The target was the restriction system protein Mrr-like N-terminal domain-containing protein.

Target sequence: MRKDHEKRRKNTNAIFSKTILDLLKERGPLSTEQIHPLIQAIHPDICDDSIDRVIDGQHFGKKWKHLVRGAQQSLKRRGLIFLKNNKWHLVGNN

Starting minibinder sequence: MDPAIERKFEEAVAVAKDAKRGDSAEFERLRREFERLAAGVDDPEVRRLLRIVRKAREDFRDD

A model of the two together, with the target as the first chain:
């Protein structure tokens, strides 16, 4: 059961990572706030507004937005994107 | 509970709740400051706050 959830999370992370890179290639630098509606339009099935991240009874916002943040951190850690002036940029792209 | 502990907790959690903040460095700075303030405090409420911050941290780690 827990391994199924982790596998789906990793699959979603890979999907979001590819989509973020494609968006930055197509549109240039984007803030996270700009990425959210774009990625939801591309993946409406997995960007589900009915599911919140909940910790100890506290709502931490939409779960899919947290998964997007995880993908952004992974891409940054891999040296593929960086954050500058509140916008994400492809490494090696002006 | 020490108000400084509660204030730092709220700052860290506010960053975690705001998914528009796509860089983990701010969360990690606030989390480290919170854990420094909470260190050695024998209080069930502080232990609960520690559990919440540590669970929220999982959203910033992608293994």
């Amino acid at each position: 059961m827990r391994k199924d959830h982790e596998k789906r999370r990793k699959n979603t992370n890979a999907i979001f990572s590819k989509t973020i890179l494609d968006l930055l290639k197509e549109r240039g630098p984007l803030s996270t706030e700009q990425i959210h509606p774009l990625i939801q339009a591309i993946h409406p099935d997995i960007c589900d507004d009915s599911i919140d991240r909940v910790i100890d009874g506290q709502h931490f916002g939409k779960k899919w937005k947290h998964l997007v943040r995880g993908a952004q951190q992974s891409l940054k850690r891999r040296g593929l994107i960086f954050l500058k002036n509140n916008k994400w940029h492809l490494v090696g792209n002006n | 509970m020490d108000p400084a502990i509660e204030r730092k907790f709220e700052e860290a959690v506010a960053v975690a709740k705001d998914a528009k903040r796509g860089d983990s460095a701010e969360f990690e700075r606030l989390r480290r400051e919170f854990e420094r303030l909470a260190a050695g405090v024998d209080d069930p409420e502080v232990r609960r706050l520690l559990r919440i911050v540590r669970k929220a941290r999982e959203d910033f780690r992608d293994d």

All structures and binding effects described here were predicted by a model, and experiments might show otherwise.

## Variant 1

The combination of A16L, K17W, R21S and K55D was computed to be highly unfavorable relative to the starting design, the initial reference. In that design, binder A16 and K17 in helix 1 lay against target F60, and K17 hydrogen-bonded to target Q58. Binder A16 and R21 made backbone hydrogen bonds to target R69, while K55 in helix 3 contacted target R53 and I55. The variant could not be placed reliably on the target. Larger side chains may have crowded target F60, but no single mutation could be blamed.

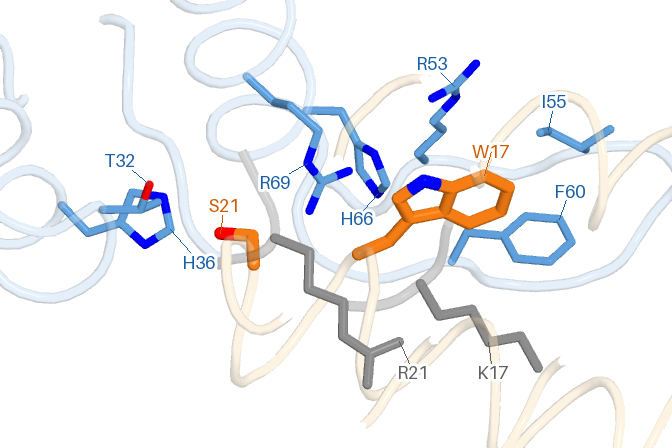
K17W and R21S, with old side chains in gray, new ones in orange, and target residues including F60 and R69 in blue. The close-ups each come from a single predicted structure, whose polar contacts are dashed; the discussion ignores those that don't recur across predictions.

## Variant 2

A19L gave a predicted gain and became the reference. In the loop after helix 1, the binder's alanine had touched only target K65, whereas leucine reached G61, K65 and H66. Binder A56 also came against target F60, and a hydrogen bond from the binder V15 backbone to target R69 disappeared. The longer nonpolar side chain probably covered surface that alanine left open, such as the lysine's hydrocarbon stem and the histidine ring.

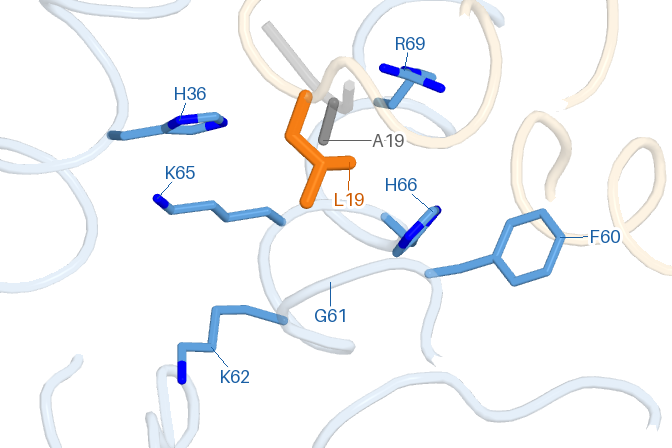
Binder mutation A19L with target G61, K65 and H66.

## Variant 3

With D18W, G22T, D23F and D63T, the binder was much less likely to bind, by the model. In the reference loop, the D18 backbone had bonded to target R69 and the G22 backbone to target T32 and Q73. Binder D23 had formed a salt bridge with target K76 beside L83 and W88, while binder D63 was peripheral. No dependable complex emerged. Losing the charge pair or glycine's backbone freedom may have contributed.

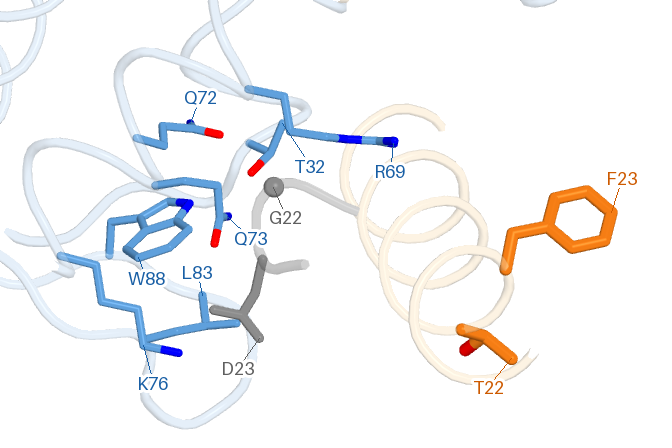
G22T and D23F, overlaid on the reference pose, with target T32, Q73, K76 and W88.

## Variant 4

L19Q, G22Y, R48K and K55W together produced a large predicted loss. Binder Q19 hydrogen-bonded to target H66 but lacked leucine's contact with G61. Binder Y22 added packing against target T32, R69 and W88, and binder W55 kept the lysine's contacts. The salt bridge to target D56 passed from binder position 48 to R51. Binder D23 lost its contacts with target K76 and L83, and binder S24 lost a hydrogen bond to target Q73, suggesting that the added bulk disturbed the loop.

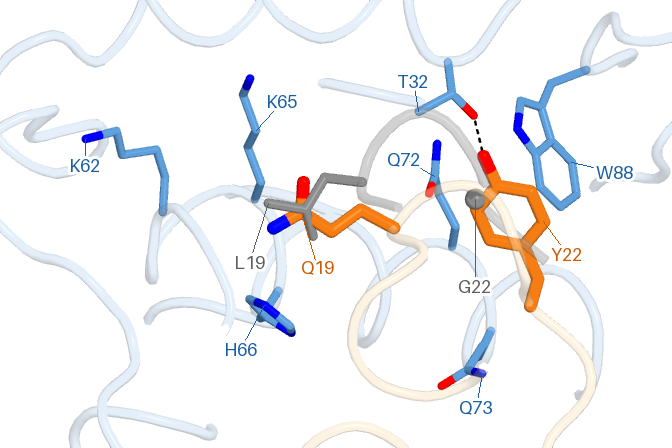
L19Q and G22Y with target T32, K65, H66 and W88.

## Variant 5

The variant carrying L19Q, R48T, D59S and F60W was far inferior by the score. Binder T48 and S59 gave up the salt bridges to target D56 and R53, respectively, although binder R51 paired with D56 instead. New hydrogen bonds joined binder Q19 to target K62 and H66, and binder S59 to target R69, while binder W60 extended to target Q73. These additions apparently did not offset the removal of two charged side chains and the leucine, whose separate costs were unresolved.

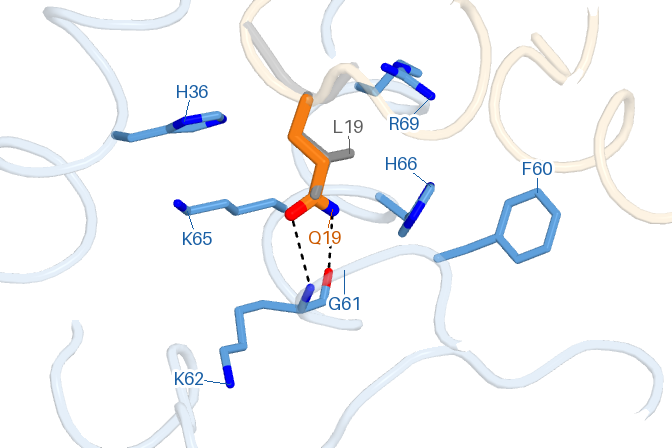
L19Q with target G61, K62, K65 and H66.

## Variant 6

K17L, R21Y, A56Q and F60H were jointly computed to be strongly unfavorable. Binder K17 and A56 had both rested on target F60, and binder R21 and F60 had both engaged target R69. The variant's placement was too uncertain to assign contacts. Leucine could not reproduce the lysine's hydrogen bond to target Q58, and glutamine may have been too large for position 56.

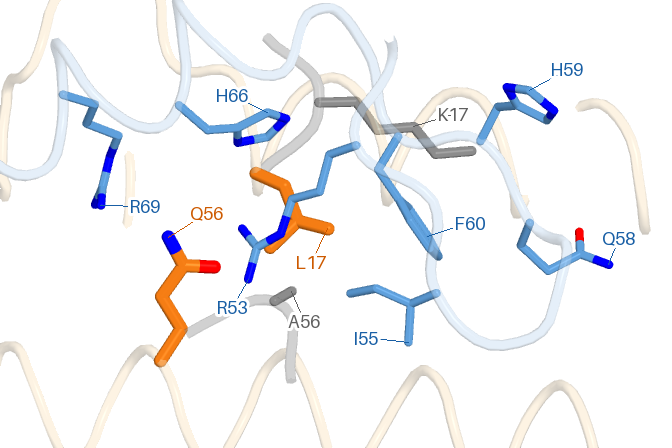
K17L and A56Q with target I55, Q58 and F60.

## Variant 7

D63I left predicted binding essentially unchanged, and the reference was retained. The binder's terminal aspartate had only grazed target K10, and isoleucine found no lasting partner, consistent with a position at the margin of the interface.

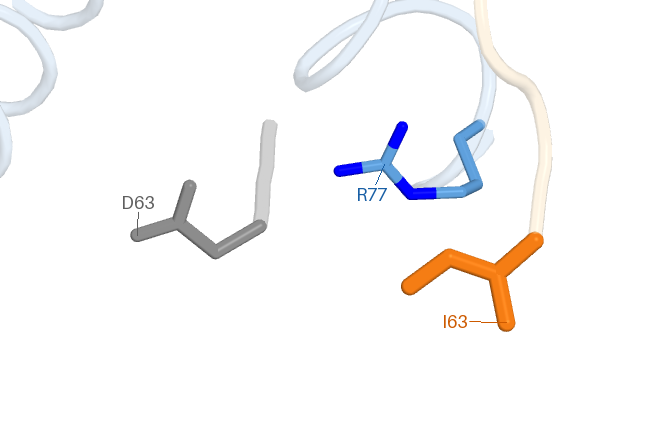
D63I and target R77, with the reference binder overlaid on the variant's pose.

## Variant 8

A large predicted loss followed from K17W, D18W, D23Q and S24N. The replaced residues had contacted a broad stretch of the target: position 17 at Q58 and F60, 18 at R69, 23 at K76, L83 and W88, and 24 at Q73. The model found no convincing arrangement for the complex. Adjacent tryptophans may have been hard to accommodate, and glutamine lacked the charge to form a salt bridge with target K76.

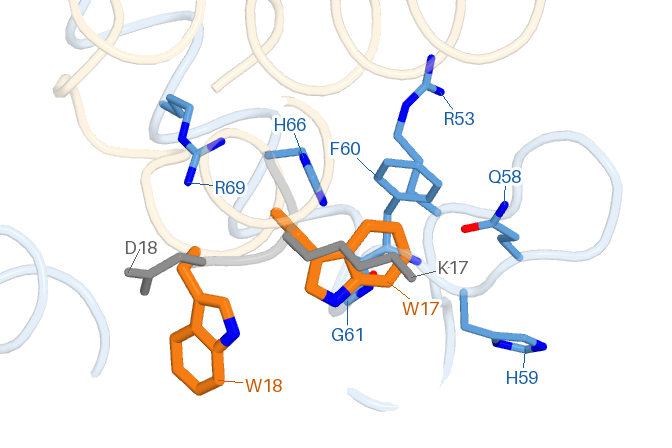
K17W and D18W, overlaid on the reference pose, with target Q58, F60 and R69.

## Variant 9

A12L, K20E, R21K and K55E made the design more likely to bind, by the model, and all four joined A19L in the new reference. Binder K20 had simply rested against target E33. Glutamate kept that contact and added a salt bridge to target K65, plus packing and a hydrogen bond with H36. Binder E55 stayed against target I55 and replaced a backbone hydrogen bond to target R53 with a salt bridge.

Binder K21 preserved the backbone bond to target R69, and binder L12 made no persistent contact. Elsewhere, target R69 gained a bond to binder S24 and lost those to A16 and D18, while target Q58 exchanged its bond to binder K17 for packing with F9 and V13. Placing acids beside basic target residues plausibly explained the gain, although neither charge reversal was tested alone.

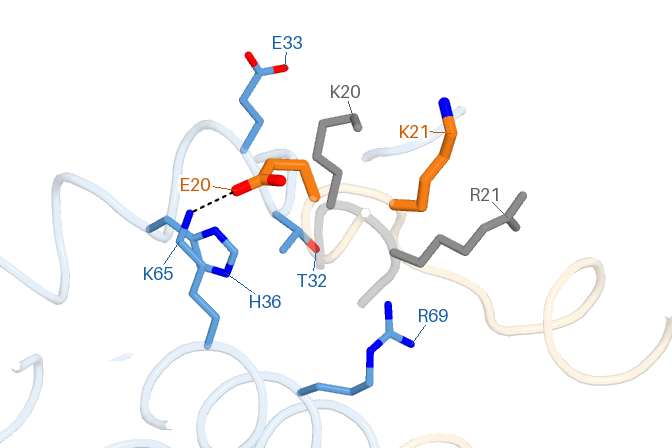
K20E and R21K with target E33, H36, K65 and R69.

## Variant 10

L19V alone was markedly inferior by the score. Valine still touched target K65 and H66 and also met R69. However, binder E20 lost its hydrogen bond to target H36, and binder K21 and S24 lost theirs to target R69. The shorter, β-branched side chain probably seated the loop differently, at a cost that a new salt bridge from binder R51 to target D56 did not recover.

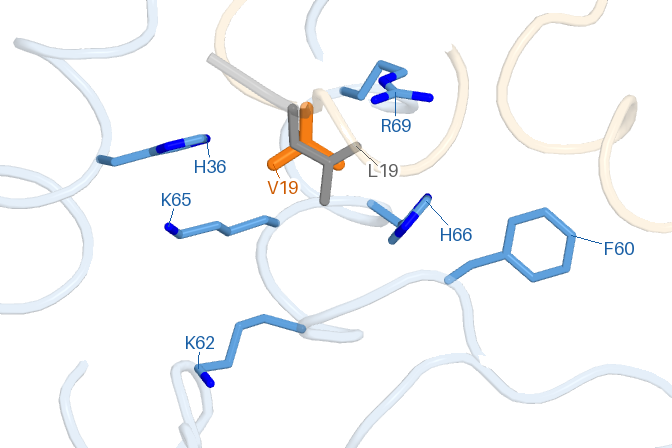
L19V with target K65, H66 and R69.

## Variant 11

Combining K17A, L19A, G22N and E55L was computed to be very unfavorable. Binder A17 remained on target F60, and binder N22 engaged target T32 and W88. Binder A19, however, no longer reached target H66, and binder L55 held target R53 through a backbone bond instead of a salt bridge. Hydrogen bonds from binder E20 and S24 also vanished, as with L19V, suggesting that shortening residue 19 contributed.

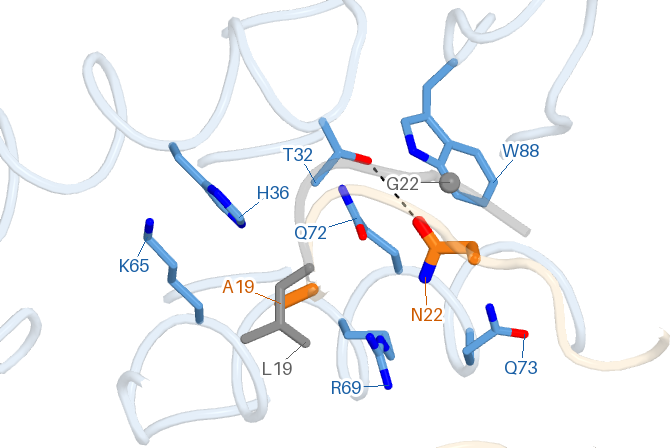
L19A and G22N with target T32, K65 and W88.

## Variant 12

D62R resulted in a predicted loss. Neither side chain did more than brush the target, aspartate at Q73 and arginine at R77. Farther away, binder E55 lost its salt bridge to target R53, and target R69 bonded to binder A16 and D18 in place of K21 and S24. Added positive charge may have suited this basic surface poorly, but the local contacts did not explain the result.

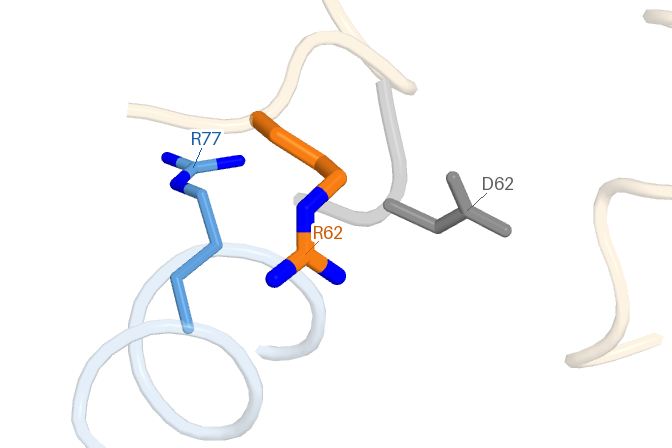
D62R and target R77, with the reference binder overlaid on the variant's pose.

## Variant 13

By the model, I52M made the design far less likely to bind. From helix 3, isoleucine had fitted against target I55, D56, Q58 and F60, whereas methionine missed F60. Binder F9 also left target Q58, and binder K21 and S24 released target R69. The compact, branched isoleucine appeared to fill this patch better than a flexible chain that was also nonpolar.

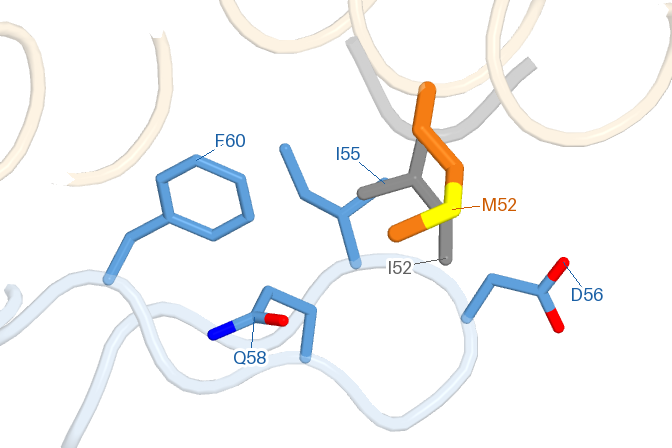
I52M with target I55, D56, Q58 and F60.

## Variant 14

The single reversion L19A brought a large predicted loss. Alanine touched target R69 instead of K65 and H66. Binder E20 lost its packing with target E33 and its hydrogen bond to H36, and binder S24 lost its bond to target R69. Together with A19L and L19V, this suggested that leucine both supplied packing and positioned its loop neighbors.

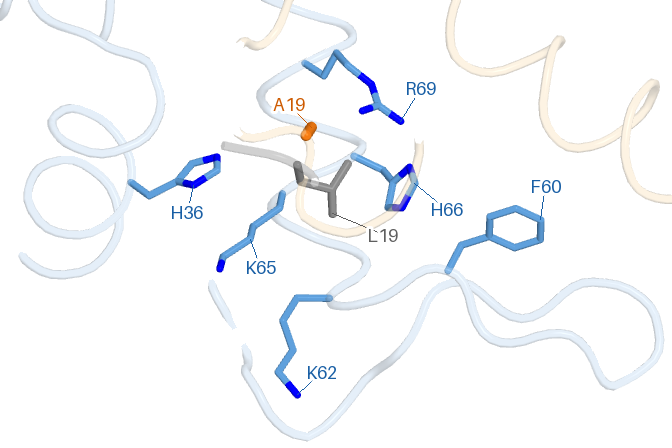
L19A with target H36, K65, H66 and R69.

## Variant 15

V13S, K21Y, E55L and R61Q yielded a design greatly inferior by the score. Binder S13 retained little of valine's packing against target Q58 and F60, binder Y21 lacked the backbone bond to target R69, and binder L55 could not form the salt bridge to target R53. Binder position 61 was marginal before and after. Several parts of the interface thus lost contacts at once, and their contributions could not be separated.

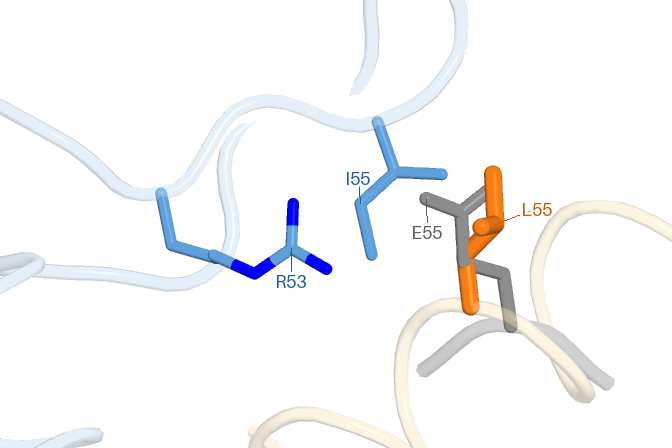
E55L with target R53 and I55.

## Variant 16

D63S was computed to be unfavorable. The binder's aspartate had made only glancing contact with target R77, and serine had no stable partner. As with D62R, the bonds from binder K21 and S24 to target R69 and the salt bridge from binder E55 to target R53 were lost. The local contacts offered no explanation, and charge alone was a doubtful one, since D63I had been neutral in an earlier reference.

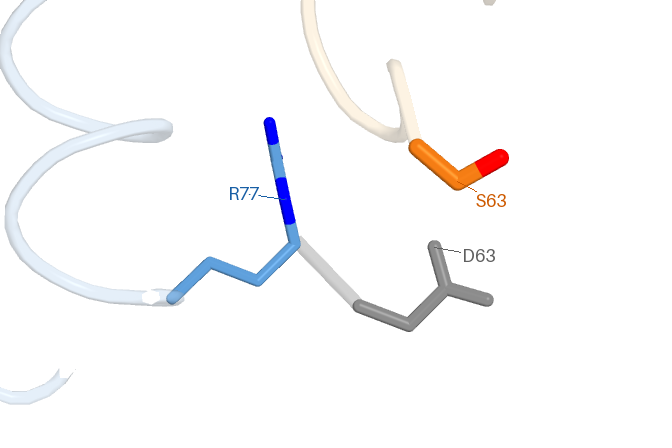
D63S and target R77, with the reference binder overlaid on the variant's pose.

## Final design and target preferences

Variant 9 was the best design overall, carrying A12L, A19L, K20E, R21K and K55E. It was far superior to the starting design by the score, and its interface was predicted with confidence.

Final sequence: MDPAIERKFEELVAVAKDLEKGDSAEFERLRREFERLAAGVDDPEVRRLLRIVREAREDFRDD

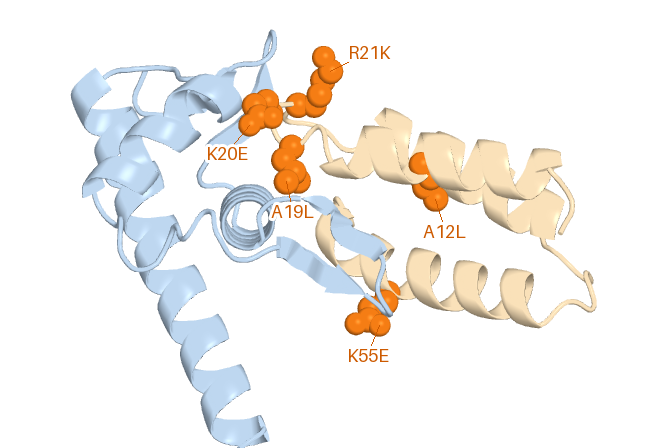
The final complex, with the target in pale blue, the binder in pale orange, and side chains that differ from the start as orange spheres.

The predictions most clearly favored leucine at binder position 19, against target K65 and H66, and isoleucine at 52, against target I55, D56, Q58 and F60. Binder V13, A16, K17 and A56 completed the packing around target F60, while the binder's own F60 lay against target H66 and R69.

Around these contacts, the predictions favored complementary charges, although that evidence came from combined mutations: an acid at binder position 20 for target K65, acids at 55 and 59 for target R53, and arginine at 48 for target D56. The favored loop arrangement let binder S24 and the K21 backbone hydrogen-bond to target R69.

The predictions argued against shorter side chains at binder position 19, methionine at 52, and the tail mutations D62R and D63S. Combinations that put aromatic residues at binder positions 17, 18 or 21 to 23, or glutamine at 19, were also consistently disfavored, even when they added contacts.